Client: The target is a nucleotidyltransferase domain-containing protein from the Bacteroidota/Chlorobiota group.

Target sequence: MDKRTFKIIANYIEYIRGKNIPIKKAYLFGSYARNSYSTNSDIDLALILGELTPENKFDTQVQLLLLASDIDTRIEPHPFGLKDFNHSNPFASEIIKTGIEVL

Starting antibody Fv: VH: QVQLVQSGAEVKKPGASVKVSCKASGYTFTDYVMQWVRQAPGQGLEWMGEIWPGTGETEYTENFKDRVTMTRDTSTSTVYMELSSLRSEDTAVYYCARTDLKNVLAYPMDVWGQGTLVTVSS VL: DIQMTQSPSSLSASVGDRVTITCGASENIRKRLNWYQQKPGKAPKLLIYGASNLADGVPSRFSGSGSGTDFTLTISSLQPEDFATYYCQNYNLDTMTFGQGTKVEIK

Consultant: Every structure and outcome here is a computed prediction, with no lab measurement behind it.

Client: Numbering each chain sequentially, the first round combines heavy-chain W52Q/E57Y with light-chain D94E. Trp52 rests against target Asp2, Lys3 and Phe6, Glu57 hydrogen-bonds to the Lys3 backbone, and Asp94 forms a salt bridge with target Lys7. What happens?

Consultant: Predicted affinity decreases sharply, and no reliable binding arrangement emerges. Losing the broad tryptophan ring may matter, but the mutations cannot be judged separately.

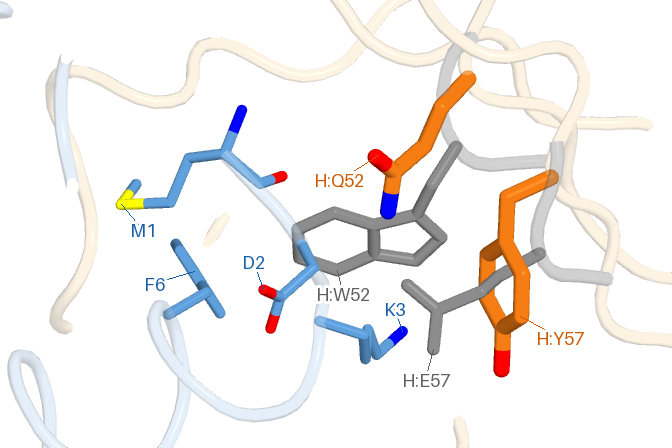
Heavy-chain W52Q/E57Y near target Met1, Asp2, Lys3 and Phe6, with old side chains gray, new ones orange and target residues blue. The close-ups each come from a single predicted structure, whose polar contacts are dashed; the discussion ignores those that don't recur across predictions.

Client: Back on the starting design, what about heavy-chain E57R alone, replacing that partner of the target's Lys3 backbone?

Consultant: The predicted effect is negative. Arg57 only grazes Lys3, and heavy-chain Glu59 loses its salt bridge to that lysine. A positive charge probably fits poorly among the acidic residues surrounding it.

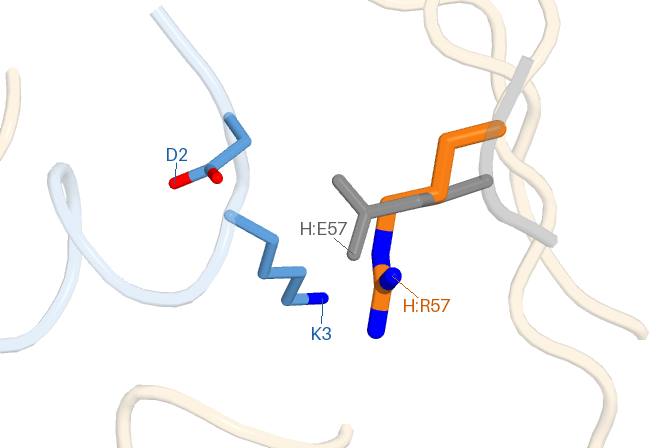
Heavy-chain E57R beside target Asp2 and Lys3.

Client: Heavy-chain Lys102, in CDR-H3, lies against target Glu101. How does K102Y fare?

Consultant: It is expected to reduce affinity. Tyrosine hardly reaches Glu101, suggesting that a flexible, positive side chain suits this acidic neighbor better.

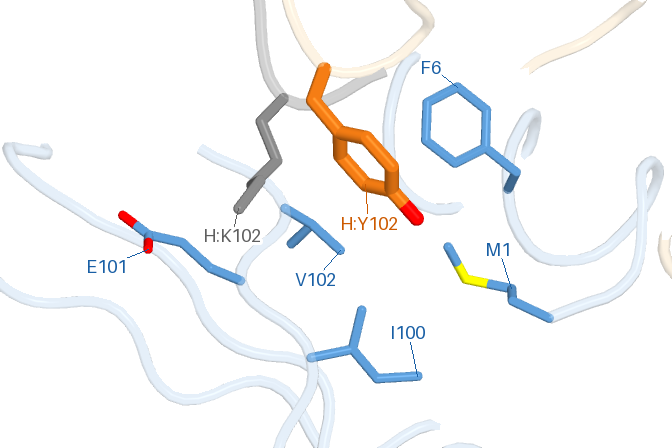
Heavy-chain K102Y with target Met1, Phe6, Ile100, Glu101 and Val102.

Client: Next is heavy-chain W52F/T55S/V104F. Trp52 covers target Asp2, Lys3 and Phe6, Thr55 touches Asp2, and Val104 meets target Leu103.

Consultant: Predicted affinity decreases, and the complex cannot be modelled with confidence. Keeping a ring at position 52 is not enough in this combination, though the cause remains open.

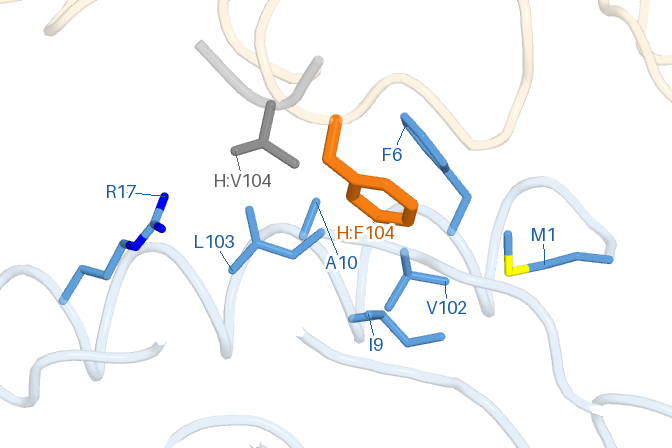
Heavy-chain V104F among target Met1, Phe6, Ile9, Ala10, Arg17, Val102 and Leu103.

Client: In CDR-L1, light-chain Arg30 leans on target Glu14 and forms a salt bridge with it. What does R30K do?

Consultant: The predicted effect is positive, so this becomes the working design. Lysine keeps the salt bridge without the packing. Its slimmer tip may fit more easily where light-chain Arg32 also engages Glu14, but the contacts alone do not explain the gain.

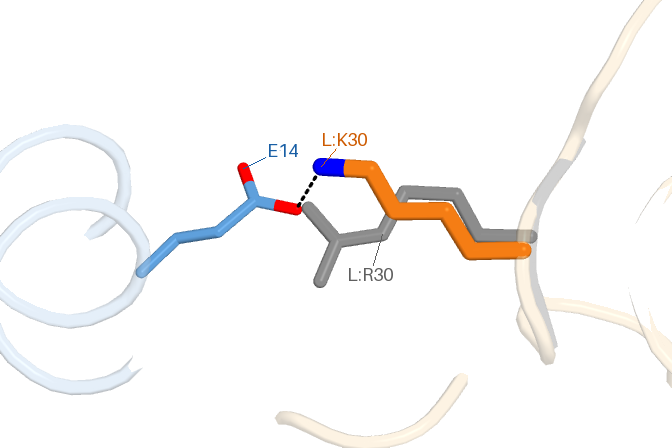
Light-chain R30K facing target Glu14.

Client: And heavy-chain E50I/E59F/L101P on that design? Both glutamates form salt bridges with target Lys3, while Leu101 sits against target Phe6.

Consultant: That is expected to reduce affinity greatly, with no dependable placement of the antibody. Lys3 is deprived of charged partners and proline may distort CDR-H3; either could contribute.

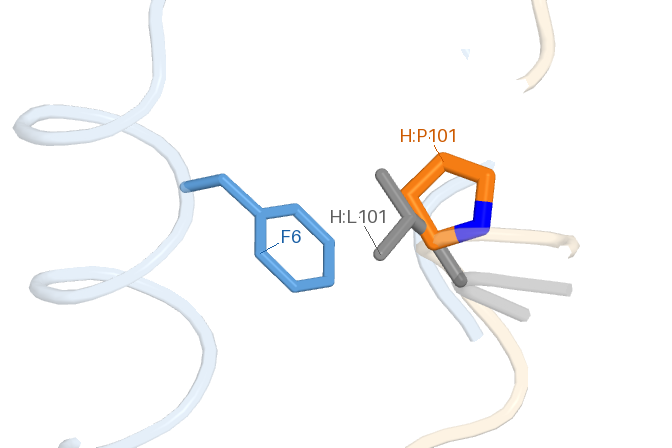
Heavy-chain L101P near target Phe6, with the variant overlaid on the earlier design's pose.

Client: Suppose the only mutation is heavy-chain L101G, at that same contact with target Phe6.

Consultant: Predicted affinity decreases steeply. Glycine merely brushes target Phe6 and Val102, and added contacts elsewhere in CDR-H3 do not compensate. Leucine probably supplies a well-fitted hydrophobic surface for the ring and may also steady the loop.

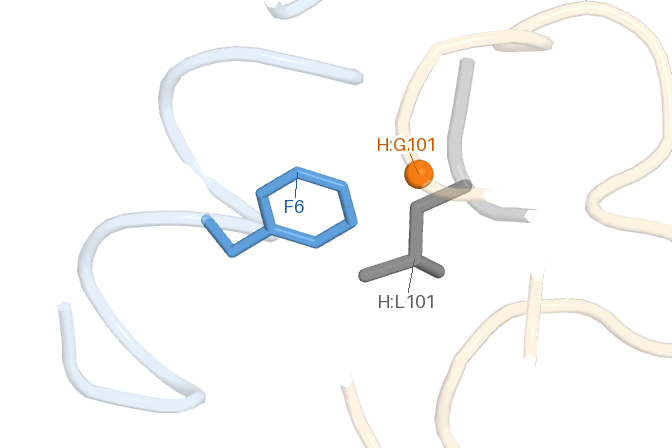
Heavy-chain L101G next to target Phe6.

Client: Now take heavy-chain E59F/Y107D with light-chain L93F. Glu59 pairs with target Lys3 and Tyr107 touches target Phe6. Leu93 contacts Phe6 and Lys7, and its backbone hydrogen-bonds to Lys3.

Consultant: The predicted effect is negative. Phe93 retains those contacts and adds target Ala10, but Phe59 offers Lys3 only packing, and Asp107 scarcely meets Phe6. The lost charge pairing and aromatic cover plausibly outweigh the extra contact.

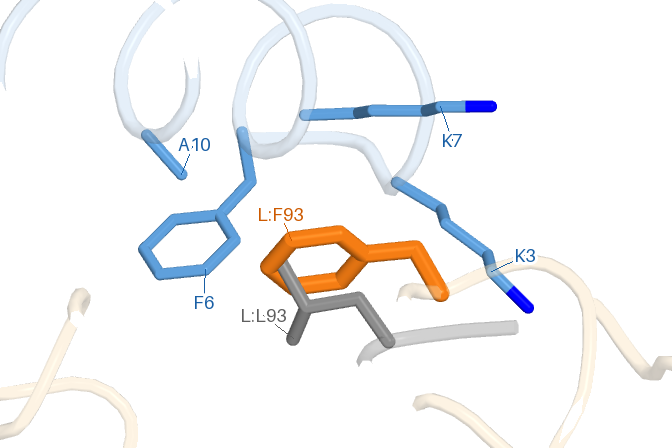
Light-chain L93F with target Lys3, Phe6, Lys7 and Ala10.

Client: Light-chain Tyr91, in CDR-L3, has no consistent contact with the target. What about Y91F?

Consultant: Predicted affinity is essentially unchanged, and the working design keeps tyrosine. Phe91 does reach target Phe6, but heavy-chain Lys102 loses a salt bridge with target Glu101, and light-chain Leu93 its hydrogen bond to Lys3. Gains and losses may cancel.

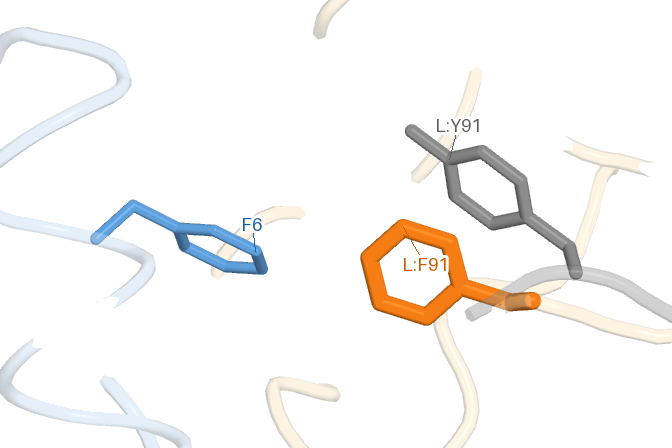
Light-chain Y91F beside target Phe6.

Client: Another round joins heavy-chain L101E with light-chain R32G/D94G. Leu101 contacts target Phe6, while Arg32 and Asp94 form salt bridges with target Glu14 and Lys7, respectively.

Consultant: The predicted effect is strongly negative, and the binding geometry is uncertain. The glycines cannot pair charges, and glutamate is an unlikely match for Phe6, though their individual costs are unknown.

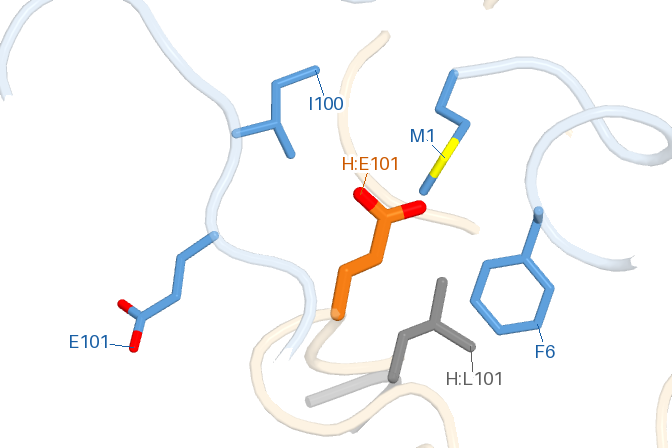
Heavy-chain L101E near target Met1, Phe6, Ile100 and Glu101.

Client: How about heavy-chain W52T with light-chain K30H/L93F? Trp52 spans target Asp2, Lys3 and Phe6, Lys30 pairs with target Glu14, and Leu93 engages Lys3, Phe6 and Lys7.

Consultant: Together they are expected to reduce affinity. The antibody shifts, Thr52 makes no lasting contact, and His30 touches Glu14 without a salt bridge. Phe93 now meets target Lys7 and Ala10, its backbone bonding to Lys7. The grip on the target's N-terminal end seems to loosen.

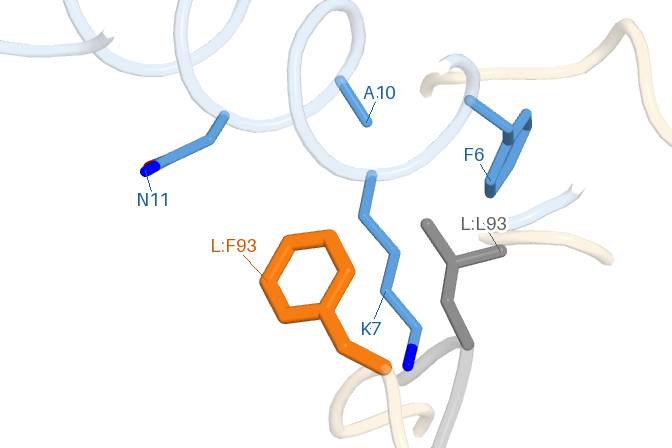
Light-chain L93F among target Phe6, Lys7, Ala10 and Asn11.

Client: Heavy-chain Asp31, in CDR-H1, makes no regular contact with the target. What follows from D31N?

Consultant: Predicted affinity increases, and the mutation joins light-chain R30K in the working design. Asn31 only skims target Ile100, while heavy-chain Lys102 loses its salt bridge with target Glu101. These contacts leave the improvement unexplained.

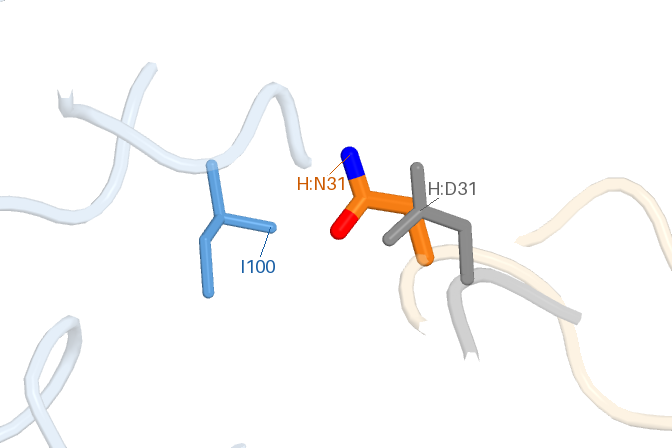
Heavy-chain D31N near target Ile100.

Client: Then comes heavy-chain N31W/E57W/V104M. Asn31 skims target Ile100, Glu57 bonds to the target's Lys3 backbone, and Val104 touches target Leu103.

Consultant: Predicted affinity decreases substantially. Met104 spreads over target Phe6, Ile9, Ala10 and Val102, but Trp31 finds no stable partner, and Trp57 lies against Lys3 without the hydrogen bond. Added bulk may be disturbing the polar contacts around Lys3.

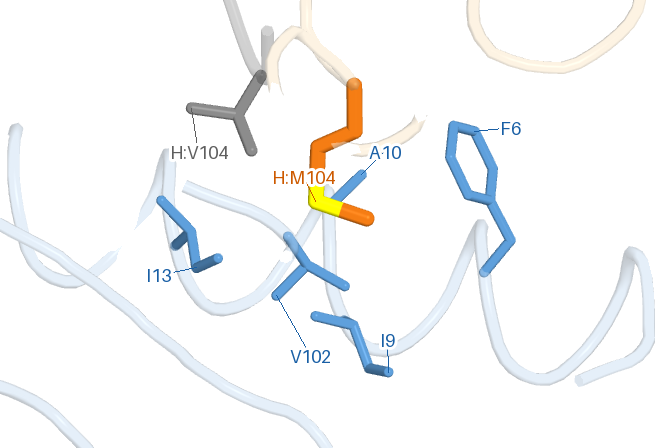
Heavy-chain V104M with target Phe6, Ile9, Ala10, Ile13 and Val102, the old binder overlaid on the new pose.

Client: What about heavy-chain N31D/P53A/P108F? It restores Asp31 in place of the asparagine near target Ile100, and neither proline holds a contact with the target.

Consultant: This is expected to enhance affinity and becomes the working design. None of the new residues touches the target consistently. However, heavy-chain Lys102 gains a backbone-to-backbone hydrogen bond with target Leu103, and heavy-chain Val104 now reaches target Phe6 and Ile9. Replacing the prolines may let the loops settle differently, although neither replacement is tested alone.

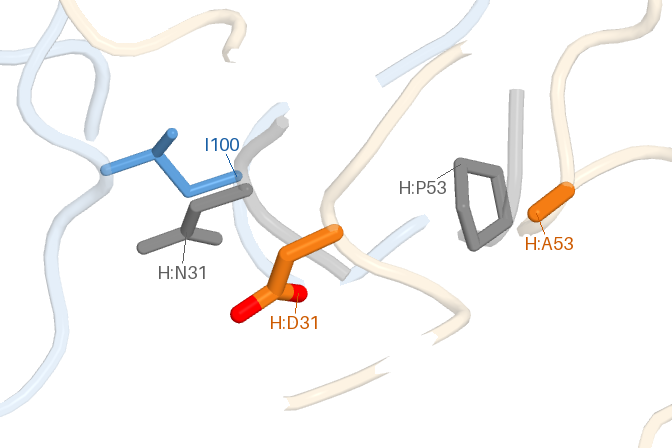
Heavy-chain N31D/P53A with target Ile100.

Client: Heavy-chain Val104 now nestles among target Phe6, Ile9, Ala10, Ile13 and Val102, with a hydrogen bond between its backbone and that of Val102. What does V104R do?

Consultant: The predicted effect is negative, and large. Arginine makes only glancing contact with target Val102 and Leu103, and the backbone bond from heavy-chain Lys102 disappears. A long, charged side chain probably cannot occupy this hydrophobic groove between helix and strand.

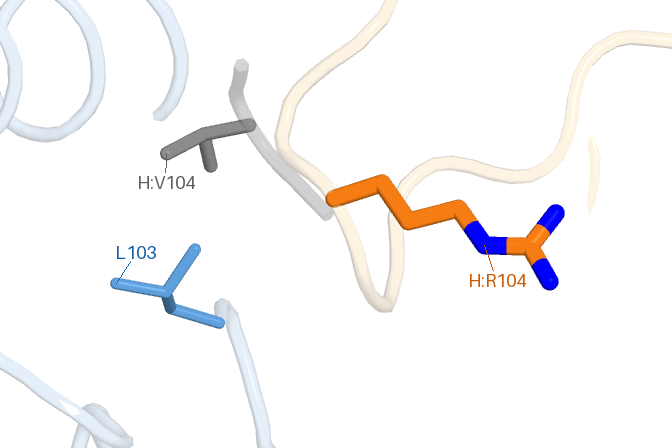
Heavy-chain V104R by target Leu103, with the old binder overlaid on the new pose.

Client: Its neighbor, heavy-chain Asn103, lightly touches target Phe6, Val102 and Leu103. And N103S?

Consultant: Predicted affinity decreases. Serine makes the same faint contacts, so they offer no explanation; asparagine might help shape the loop.

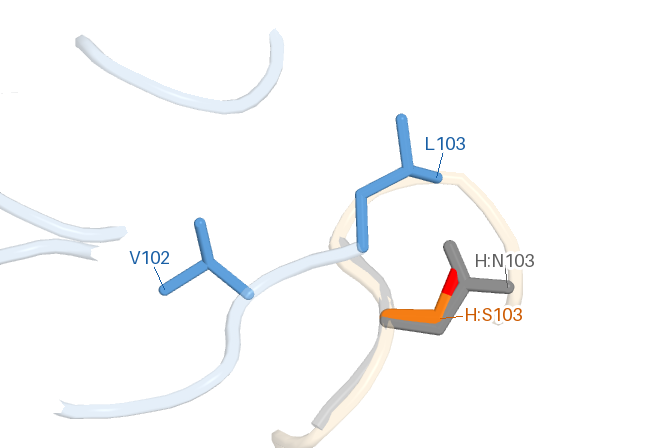
Heavy-chain N103S near target Val102 and Leu103.

Client: Consider heavy-chain E50Y/V104M/L105H. Glu50 pairs with target Lys3, Val104 fills that groove, and Leu105 lies against target Ile13, Glu14, Arg17 and Leu103.

Consultant: These are expected to reduce affinity severely, and no trustworthy complex is predicted. Removing a charge partner while altering the hydrophobic loop tip may weaken both ends of the interface.

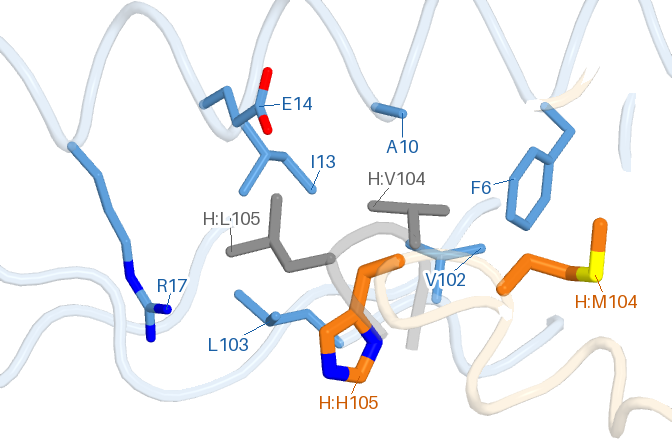
Heavy-chain V104M/L105H overlaid on the earlier design's pose, with target Phe6, Ala10, Ile13, Glu14, Arg17, Val102 and Leu103.

Client: What of heavy-chain L101F/Y107R with light-chain D94I? Leu101 and Tyr107 both contact target Phe6. Asp94 has a salt bridge to target Lys7 and a backbone hydrogen bond to target Lys3.

Consultant: Predicted affinity decreases markedly. Phe101 and Arg107 still touch Phe6, and Phe101 adds target Met1. But Ile94 hardly meets Lys7, and heavy-chain Glu50 loses its salt bridge with Lys3. Weaker pairing with these lysines is a plausible cause, though no single mutation can be blamed.

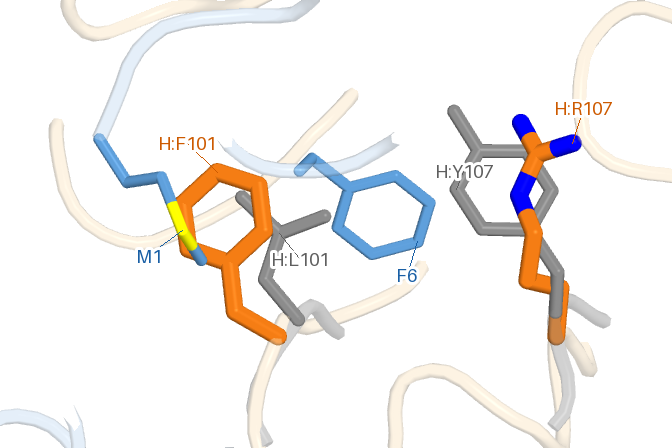
Heavy-chain L101F/Y107R beside target Met1 and Phe6.

Client: Which design comes out best overall?

Consultant: The one carrying light-chain R30K and heavy-chain P53A/P108F, with heavy-chain position 31 back at aspartate. Its interface is modelled confidently, and its predicted affinity is far above that of the start.

Final sequence: VH: QVQLVQSGAEVKKPGASVKVSCKASGYTFTDYVMQWVRQAPGQGLEWMGEIWAGTGETEYTENFKDRVTMTRDTSTSTVYMELSSLRSEDTAVYYCARTDLKNVLAYFMDVWGQGTLVTVSS VL: DIQMTQSPSSLSASVGDRVTITCGASENIKKRLNWYQQKPGKAPKLLIYGASNLADGVPSRFSGSGSGTDFTLTISSLQPEDFATYYCQNYNLDTMTFGQGTKVEIK

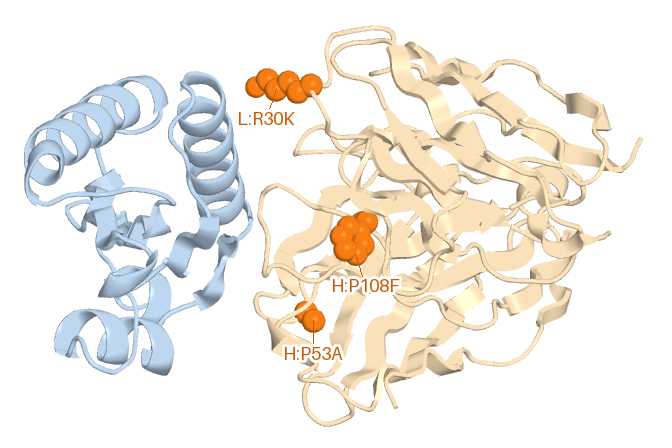
The final complex, with the target pale blue, the binder pale orange and side chains that differ from the start shown as orange spheres.

Client: So what does this target want from a binder?

Consultant: The predictions favor a hydrophobic center flanked by matched charges. Target Phe6 is covered by heavy-chain Trp52, Leu101, Val104 and Tyr107. Compact Val104 fits the groove between helix and strand, nonpolar Leu105 extends the contact, and the CDR-H3 backbone bonds to target Val102 and Leu103.

Around that center, they favor acidic heavy-chain Glu50, Glu57 and Glu59 at target Lys3, and light-chain Asp94 at target Lys7. Target Glu14 calls for positive partners, light-chain Lys30 and Arg32. Alanine and phenylalanine at heavy-chain 53 and 108 are favored as a pair, probably through loop shape.

On the heavy chain, the predictions argue against arginine at 57 or 104, glycine at 101, tyrosine at 102 and serine at 103. Replacing Trp52 or trading salt bridges for hydrophobic bulk also looks unfavorable, although that evidence comes only from combined mutations.